# Reading a nanobody interface on a DeoR-type helix-turn-helix domain

The most distinctive feature of this site is a lysine at the end of a target helix, facing the second loop of the nanobody, where an aspartate on the binder already holds it in a salt bridge. The target is the HTH deoR-type domain-containing protein from a member of the DPANN group; domains of this family typically bind DNA. Nobody has measured binding here: the structures and the effects described below are all computed by a structure prediction model.

Target sequence: MEYEEKLNERQQIALNYLSKHKKIKREEYAKMFKCSTKTAFNDLNDLVKKGVLNRMGKTGRYTYYTLKFNVQSNVQSNVQ

Starting nanobody: QVQLVESGGGLVRTGGSLRLSCAASGSLSRWFMMKWYRQAPGLQREWIATILTKSVTDYASSVEGRFTGSRENEETVYLYLNNLEPEDTAVYYCEVILLRTGQAYWGQGTQVTVSS

A model of the two together, with the target as the first chain:
Amino acid sequence: MEYEEKLNERQQIALNYLSKHKKIKREEYAKMFKCSTKTAFNDLNDLVKKGVLNRMGKTGRYTYYTLKFNVQSNVQSNVQ
Amino acid sequence: QVQLVESGGGLVRTGGSLRLSCAASGSLSRWFMMKWYRQAPGLQREWIATILTKSVTDYASSVEGRFTGSRENEETVYLYLNNLEPEDTAVYYCEVILLRTGQAYWGQGTQVTVSS
Repeated sequence: MEYEEKLNERQQIALNYLSKHKKIKREEYAKMFKCSTKTAFNDLNDLVKKGVLNRMGKTGRYTYYTLKFNVQSNVQSNVQ
Repeated sequence: QVQLVESGGGLVRTGGSLRLSCAASGSLSRWFMMKWYRQAPGLQREWIATILTKSVTDYASSVEGRFTGSRENEETVYLYLNNLEPEDTAVYYCEVILLRTGQAYWGQGTQVTVSS
């Protein structure tokens, strides 16, 4: 396989979530997918390692993740 | 550098179906987001669908249930337009956003015309 790293389905759904919302915490991720907080941590930090997310905030309970670049949907523009 | 080409537009009767495609001609990162927009005459461009993977898609309420996006491979995404109505007449555009760089690319558009 020419590109070894693949995103699992949880990670892909989370990217779509982040395209419509600004951030996600590990606990929110775990609740969303009914997975352990360890799985959430591994999934989210894998996305950081892949250069898709930034890990933000202070360590501990203040940590959250955002898309590295803003990719929000282009809805009706408010020019003027 | 990435170039996108939409195709599959045309003239169809109300109730008809079309398959649009968006094909990339350059090297894409494995992680990109592809979106479909349309622009009817005299209206602003409207987001209609986001295709991230084969199993993760999102649709505007105006098209949900009638349009289906699917990702064929790393360079090609389809949008199936079913039960078309005259108000679906528009130029349809695809946009690719590379998640690792934030760069966005647009196709030239493909015309869809739905007659009564």

Residues are numbered sequentially along each chain, not by an antibody scheme.

## The starting interface

The lysine is target K20, and its partner is binder D58 in CDR2. Around that pair, binder L52, T53 and V56 lay along the target helix bearing Q12, L15 and N16. Binder W31, in CDR1, rested on a greasier patch made by target L7, V52 and the carbon chain of K50. Binder M33 sat against target S19, and binder K35 used its side chain to hydrogen-bond the backbone of target Q72, in the C-terminal tail. From CDR3, binder I97 and L99 covered target V71 and V52, while R100 hydrogen-bonded the backbone of K50.

## CDR1 and the lysine contact

Round 1 was the swap F32Y in CDR1. F32 had no lasting contact with the target. Predicted binding was essentially unchanged, so the parent stayed as it was. Y32 found no steady partner either, although binder W47 now rested on target N74. A hydroxyl added where the side chain does not meet the target probably has little to act on.

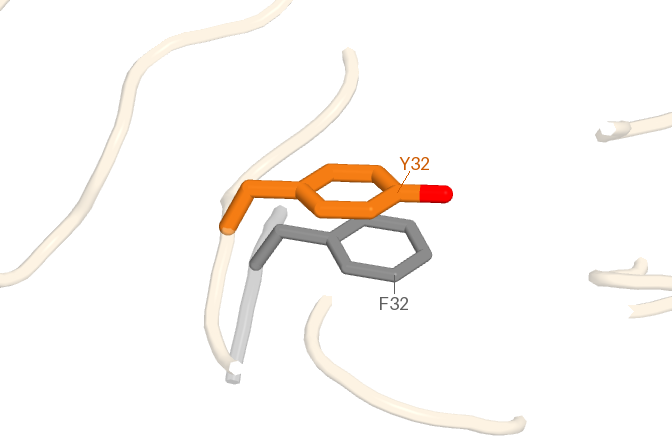
Close-up of F32Y, with the old side chain gray and the new one orange; target residues would be blue, but none is close enough to be drawn. The close-ups each come from a single predicted structure, whose polar contacts are dashed; the text goes by what most predictions agree on, which may be fewer bonds.

Round 2 paired K35R in CDR1 with D58G in CDR2. K35 had bonded the backbone of target Q72, and D58 had held target K20. The predicted effect was negative, and the parent was kept. The model could not place either new side chain reliably. Glycine has no charge to offer K20, which may be part of the reason, but this round could not separate the two swaps.

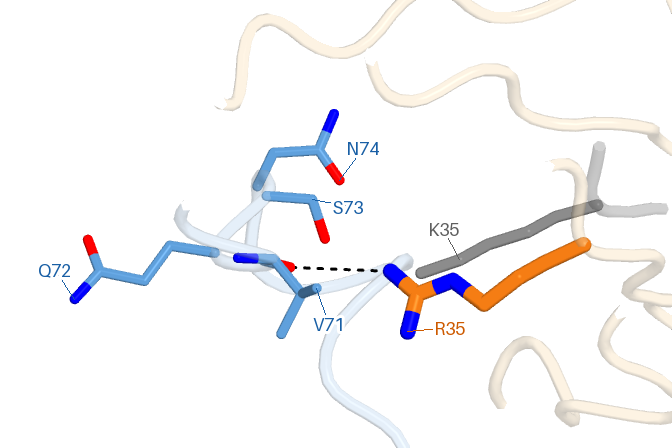
Close-up of K35R, with target residues V71, Q72, S73 and N74.

Round 3 tested position 58 alone, with D58N. The original aspartate both touched target K20 and formed a salt bridge with it. Predicted binding was weaker, and the parent again stood. No dependable position emerged for N58. Asparagine is nearly the same size as aspartate but neutral, so the missing negative charge is the likelier explanation.

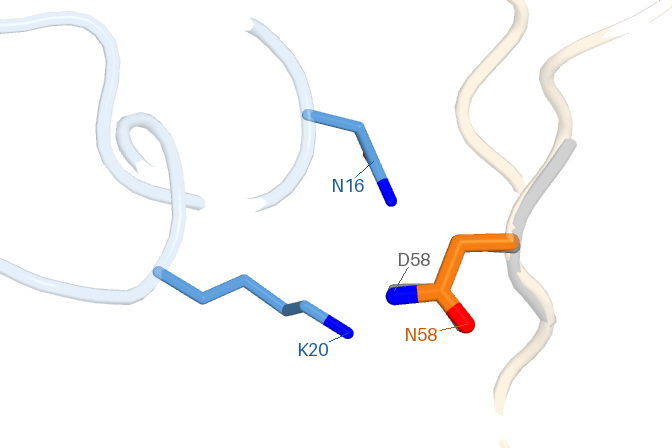
Close-up of D58N, laid onto the parent's pose, with target residues N16 and K20.

## The helix face and the tip of CDR3

Round 4 made two swaps together: M33F in CDR1 and T53F in CDR2. M33 had touched only target S19, while T53 had hydrogen-bonded and rested on target Q12. The predicted effect was positive, and the double variant became the parent. The pose shifted. F33 now reached target S19, L67 and V71, and F53 covered L7, Q12 and L15. Two large aromatic rings probably suited these greasy surfaces better, though the round does not show how much each contributed.

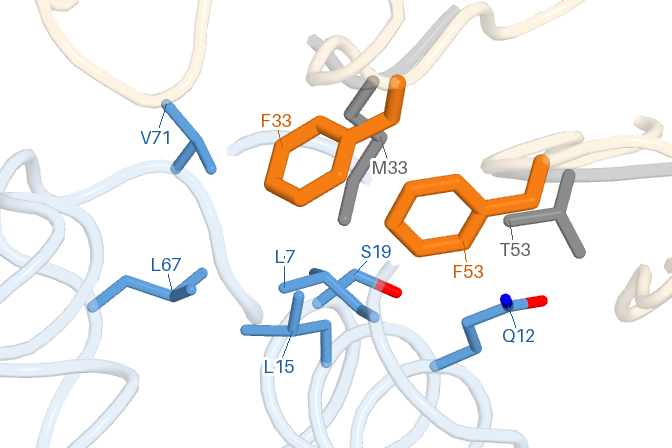
Close-up of M33F and T53F, with target residues L7, Q12, L15, S19, L67 and V71.

Round 5 was T101H, near the tip of CDR3. T101 only grazed target F69. Predicted binding came out weaker, and the parent was retained. H101 grazed the same phenylalanine, in a shifted pose. The contacts do not explain the loss.

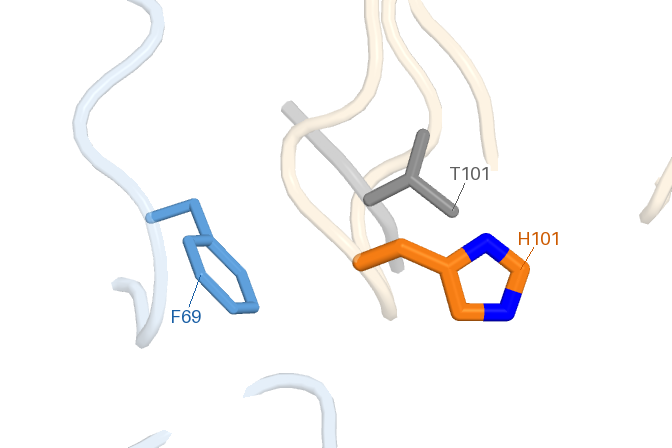
Close-up of T101H, with target residue F69.

Round 6 joined W31N in CDR1 to G102P in CDR3. W31 lay across target L7, K50 and V52; G102 made marginal contact with F69. The predicted effect was strongly negative, and neither swap was carried forward. Neither new residue could be placed with confidence. Small, polar asparagine cannot replace the broad greasy surface of tryptophan, which may have contributed, but the two changes were not separated.

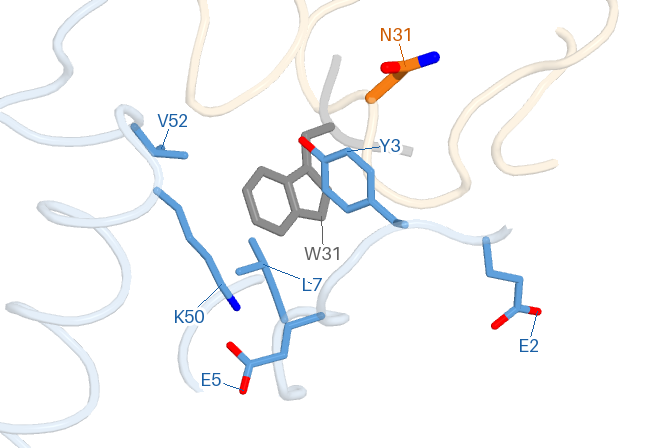
Close-up of W31N, with target residues E2, Y3, E5, L7, K50 and V52.

## The outer edge of CDR1 and the middle of CDR2

Round 7 was S29I, at the outer edge of CDR1, where S29 brushed target E4. Predicted binding held level, and the parent did not change. I29 had no steady contact. Elsewhere, the K35 side chain moved its hydrogen bond from the backbone of target V71 to that of Q72, and W47 settled on S73. With so little contact at position 29 to begin with, there was probably little to lose.

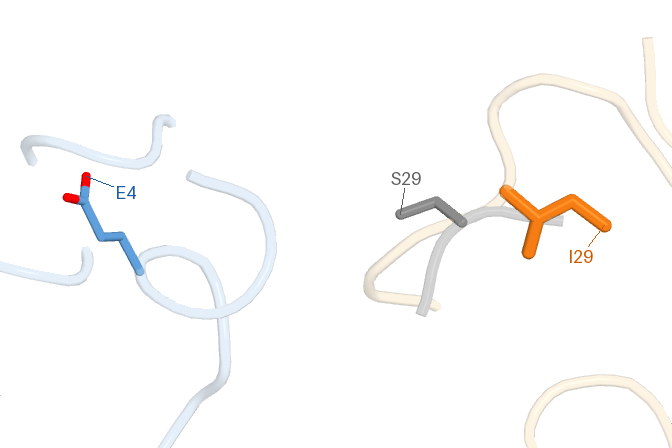
Close-up of S29I, with target residue E4.

Round 8 moved to CDR2 with L52P. L52 rested on target L15 and N16. The predicted effect was close to neutral, leaving the parent in place. P52 kept N16 but lost L15, so that one contact seems to have carried little weight.

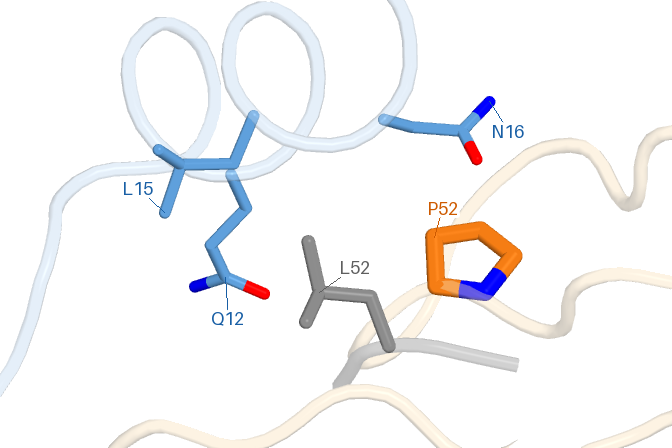
Close-up of L52P, with target residues Q12, L15 and N16.

Round 9 returned to the same leucine with L52F, going larger rather than more compact. Again there was no clear change in predicted binding, and the parent stayed. F52 touched target Q12 and L15, while neighboring F53 gave up its own contact with L15. The new ring may simply have taken over surface that F53 already covered.

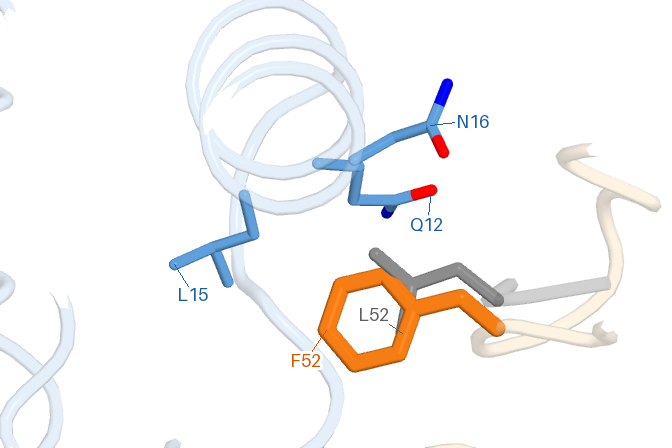
Close-up of L52F, with target residues Q12, L15 and N16.

## The arginine of CDR3

Round 10 was R100F. In the parent, R100 lay loosely over target K50, G51, V52, K68 and F69. Predicted binding was weaker, so the arginine was kept. This happened even though F100 rested firmly on target E5, L7, K50 and V52. The pose shifted, W31 traded K50 for Q12, and F53 lost L7. More contact at one position did not make a better interface overall; the disturbance to its neighbors may have outweighed it.

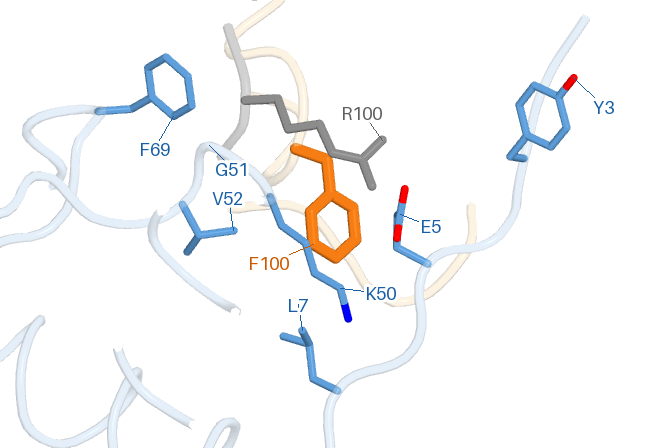
Close-up of R100F, with target residues Y3, E5, L7, K50, G51, V52 and F69.

Round 11 tried R100H against the same loose set of contacts. The predicted effect was negative here too, and the parent was unchanged. H100 grazed only G51 and F69, the pose moved, and binder R30 lost its contact with target E4. Like phenylalanine, histidine usually lacks arginine's full positive charge, which may matter beside a target segment rich in glutamates.

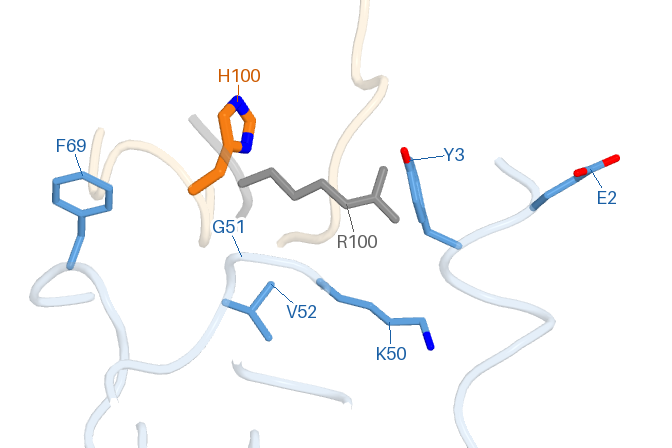
Close-up of R100H, with target residues E2, Y3, K50, G51, V52 and F69.

## CDR1 and CDR3 at the rim

Round 12 was L28S, at the start of CDR1. L28 only skimmed target E4. The predicted effect was positive, and S28 entered the parent. Yet S28 had no steady contact of its own. K35 shifted its bond from the backbone of V71 to that of Q72, and W47 gained S73, but S29I had brought the same rearrangement without any benefit. The contacts therefore do not account for the gain.

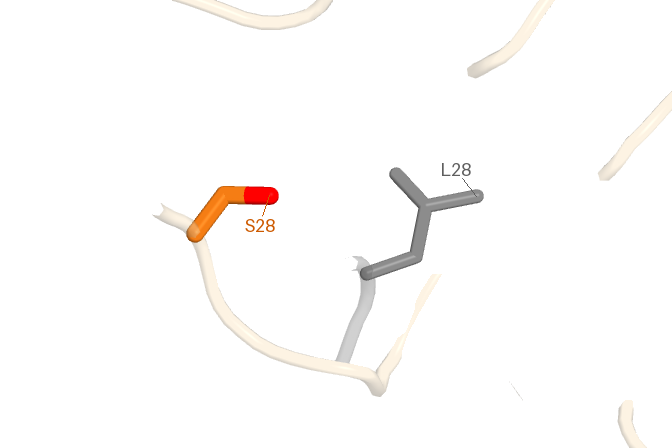
Close-up of L28S, with the old binder laid onto the new pose; no target residue is close enough to be drawn.

Round 13 was G102L in CDR3, where the glycine lightly touched target F69. Predicted binding was much weaker, and the parent kept its glycine. The model gave no trustworthy position for L102. Glycine has no side chain, so a likely reason is that this spot has little room for one.

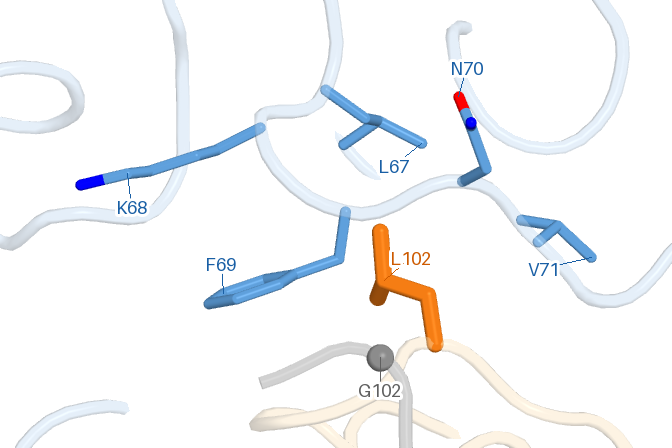
Close-up of G102L, with target residues L67, K68, F69, N70 and V71.

Round 14 was R30F in CDR1. R30 made slight contact with target E4. Predicted binding was about the same, and the parent remained. F30 touched E4 just as lightly, while binder R100 formed a salt bridge with that glutamate. This new charge pair may have offset the arginine lost at position 30.

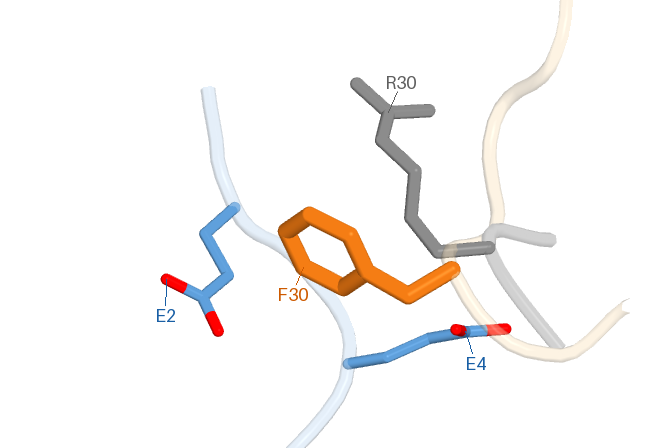
Close-up of R30F, with target residues E2 and E4.

## CDR2 against the helix

Round 15 was F53I. F53 covered target L7, Q12 and L15. The predicted effect was negative, and the phenylalanine stayed. I53 only skimmed Q12, and the pose shifted. Isoleucine is greasy too, so the ring's greater reach is probably what was missed.

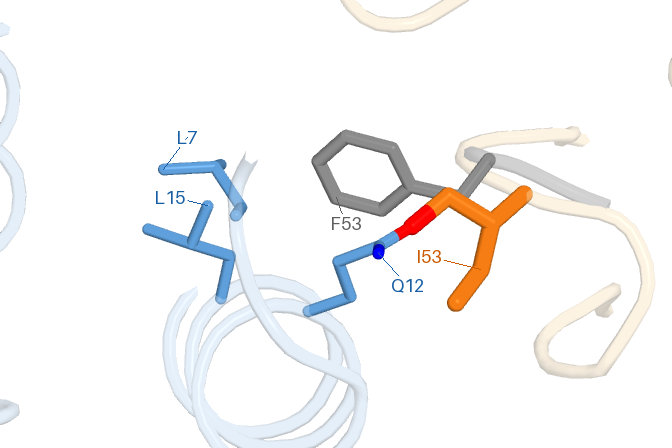
Close-up of F53I, with target residues L7, Q12 and L15.

Round 16 was V56D. V56 had rested on target N16. Predicted binding was stronger, and D56 joined the parent. It formed a salt bridge with target K20, the lysine already held by D58. In the shifted pose, F33 gained L15 but lost L67, L52 lost L15, and F53 exchanged L7 for N16, which its backbone also hydrogen-bonded. The added negative charge facing a lysine is the plainest likely reason.

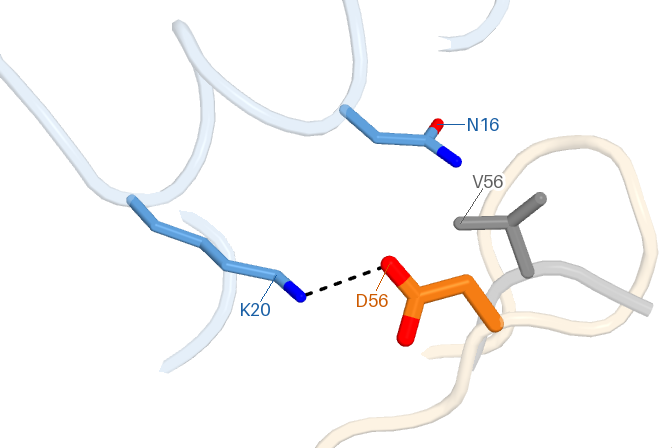
Close-up of V56D, with target residues N16 and K20.

Round 17 was D58W. D58 formed a salt bridge with target K20 and a hydrogen bond with S73. The predicted effect was strongly negative, and the parent held. W58 had no reliable placement. Tryptophan is bulky and uncharged, so it could not replace the salt bridge, even with D56 nearby.

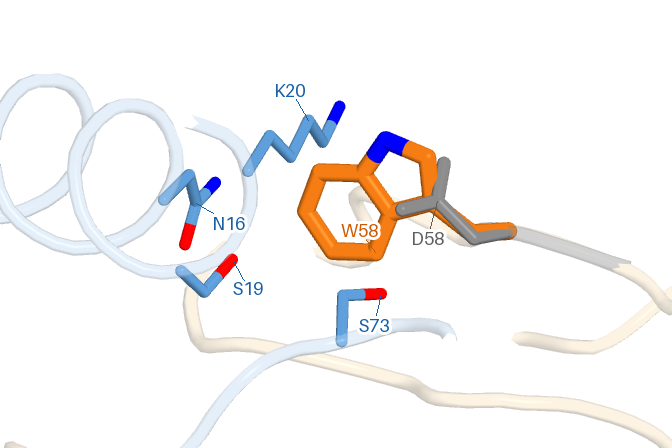
Close-up of D58W, laid onto the parent's pose, with target residues N16, S19, K20 and S73.

## CDR1 against the C-terminal tail

Round 18 was K35H. The K35 side chain hydrogen-bonded the backbone of target Q72. Predicted binding was little different, so the lysine stayed. H35 bonded the backbone of V71 instead and rested on Q72 and S73, while W47 lost N74. Both side chains are polar and can hydrogen-bond, which may be why one could stand in for the other.

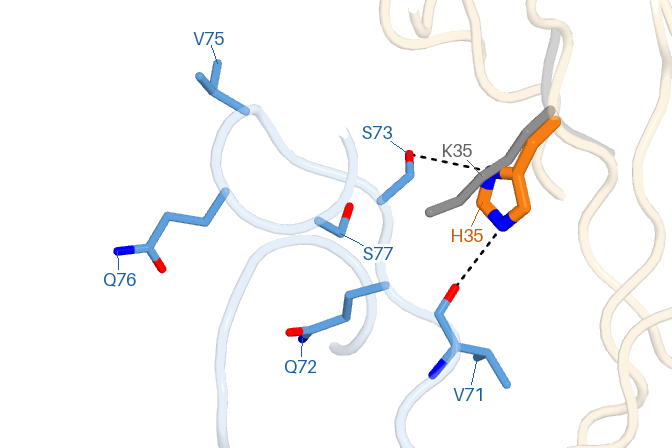
Close-up of K35H, with target residues V71, Q72, S73, V75, Q76 and S77.

The overall best was therefore the parent from round 16, carrying L28S, M33F, T53F and V56D. Its predicted binding was far stronger than the starting design's, and its modelled interface was moderately confident.

Final design: QVQLVESGGGLVRTGGSLRLSCAASGSSSRWFFMKWYRQAPGLQREWIATILFKSDTDYASSVEGRFTGSRENEETVYLYLNNLEPEDTAVYYCEVILLRTGQAYWGQGTQVTVSS

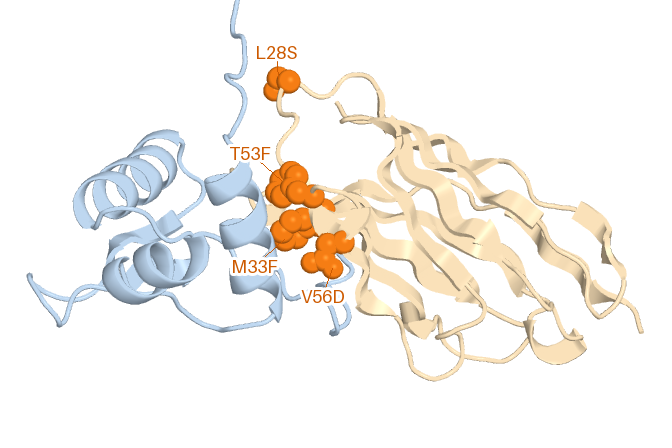
The whole final complex, with the target pale blue, the binder pale orange and the side chains that differ from the start shown as orange spheres.

## What this target wants from a binder

The predictions favored negative charge facing target K20. Binder D58 was the most thoroughly tested case: asparagine and tryptophan each weakened predicted binding alone, as did glycine in a paired swap. D56 added a second acid, and the model favored having both.

Along the helix, they favored a large aromatic at binder position 53, over target Q12, L15 and N16; isoleucine fell short. Phenylalanine at 33 suited the surface around L15, S19 and V71, but it arrived together with F53, so its own share is unknown. W31 covered L7, K50 and V52 and looks worth keeping, though its only replacement was tested alongside a change at G102.

In CDR3, the predictions favored arginine at 100, threonine at 101 and glycine at 102. A side chain at 102 is best avoided: leucine alone was strongly unfavorable, and proline was part of a strongly unfavorable pair. Serine was preferred to leucine at 28, for reasons the contacts leave open.

Positions 29, 30, 32 and 52 tolerated the swaps tried, and 35 accepted histidine, so these are the freer places to vary. The broader caution comes from R100F: a residue that gains contacts of its own can still leave the predicted interface worse.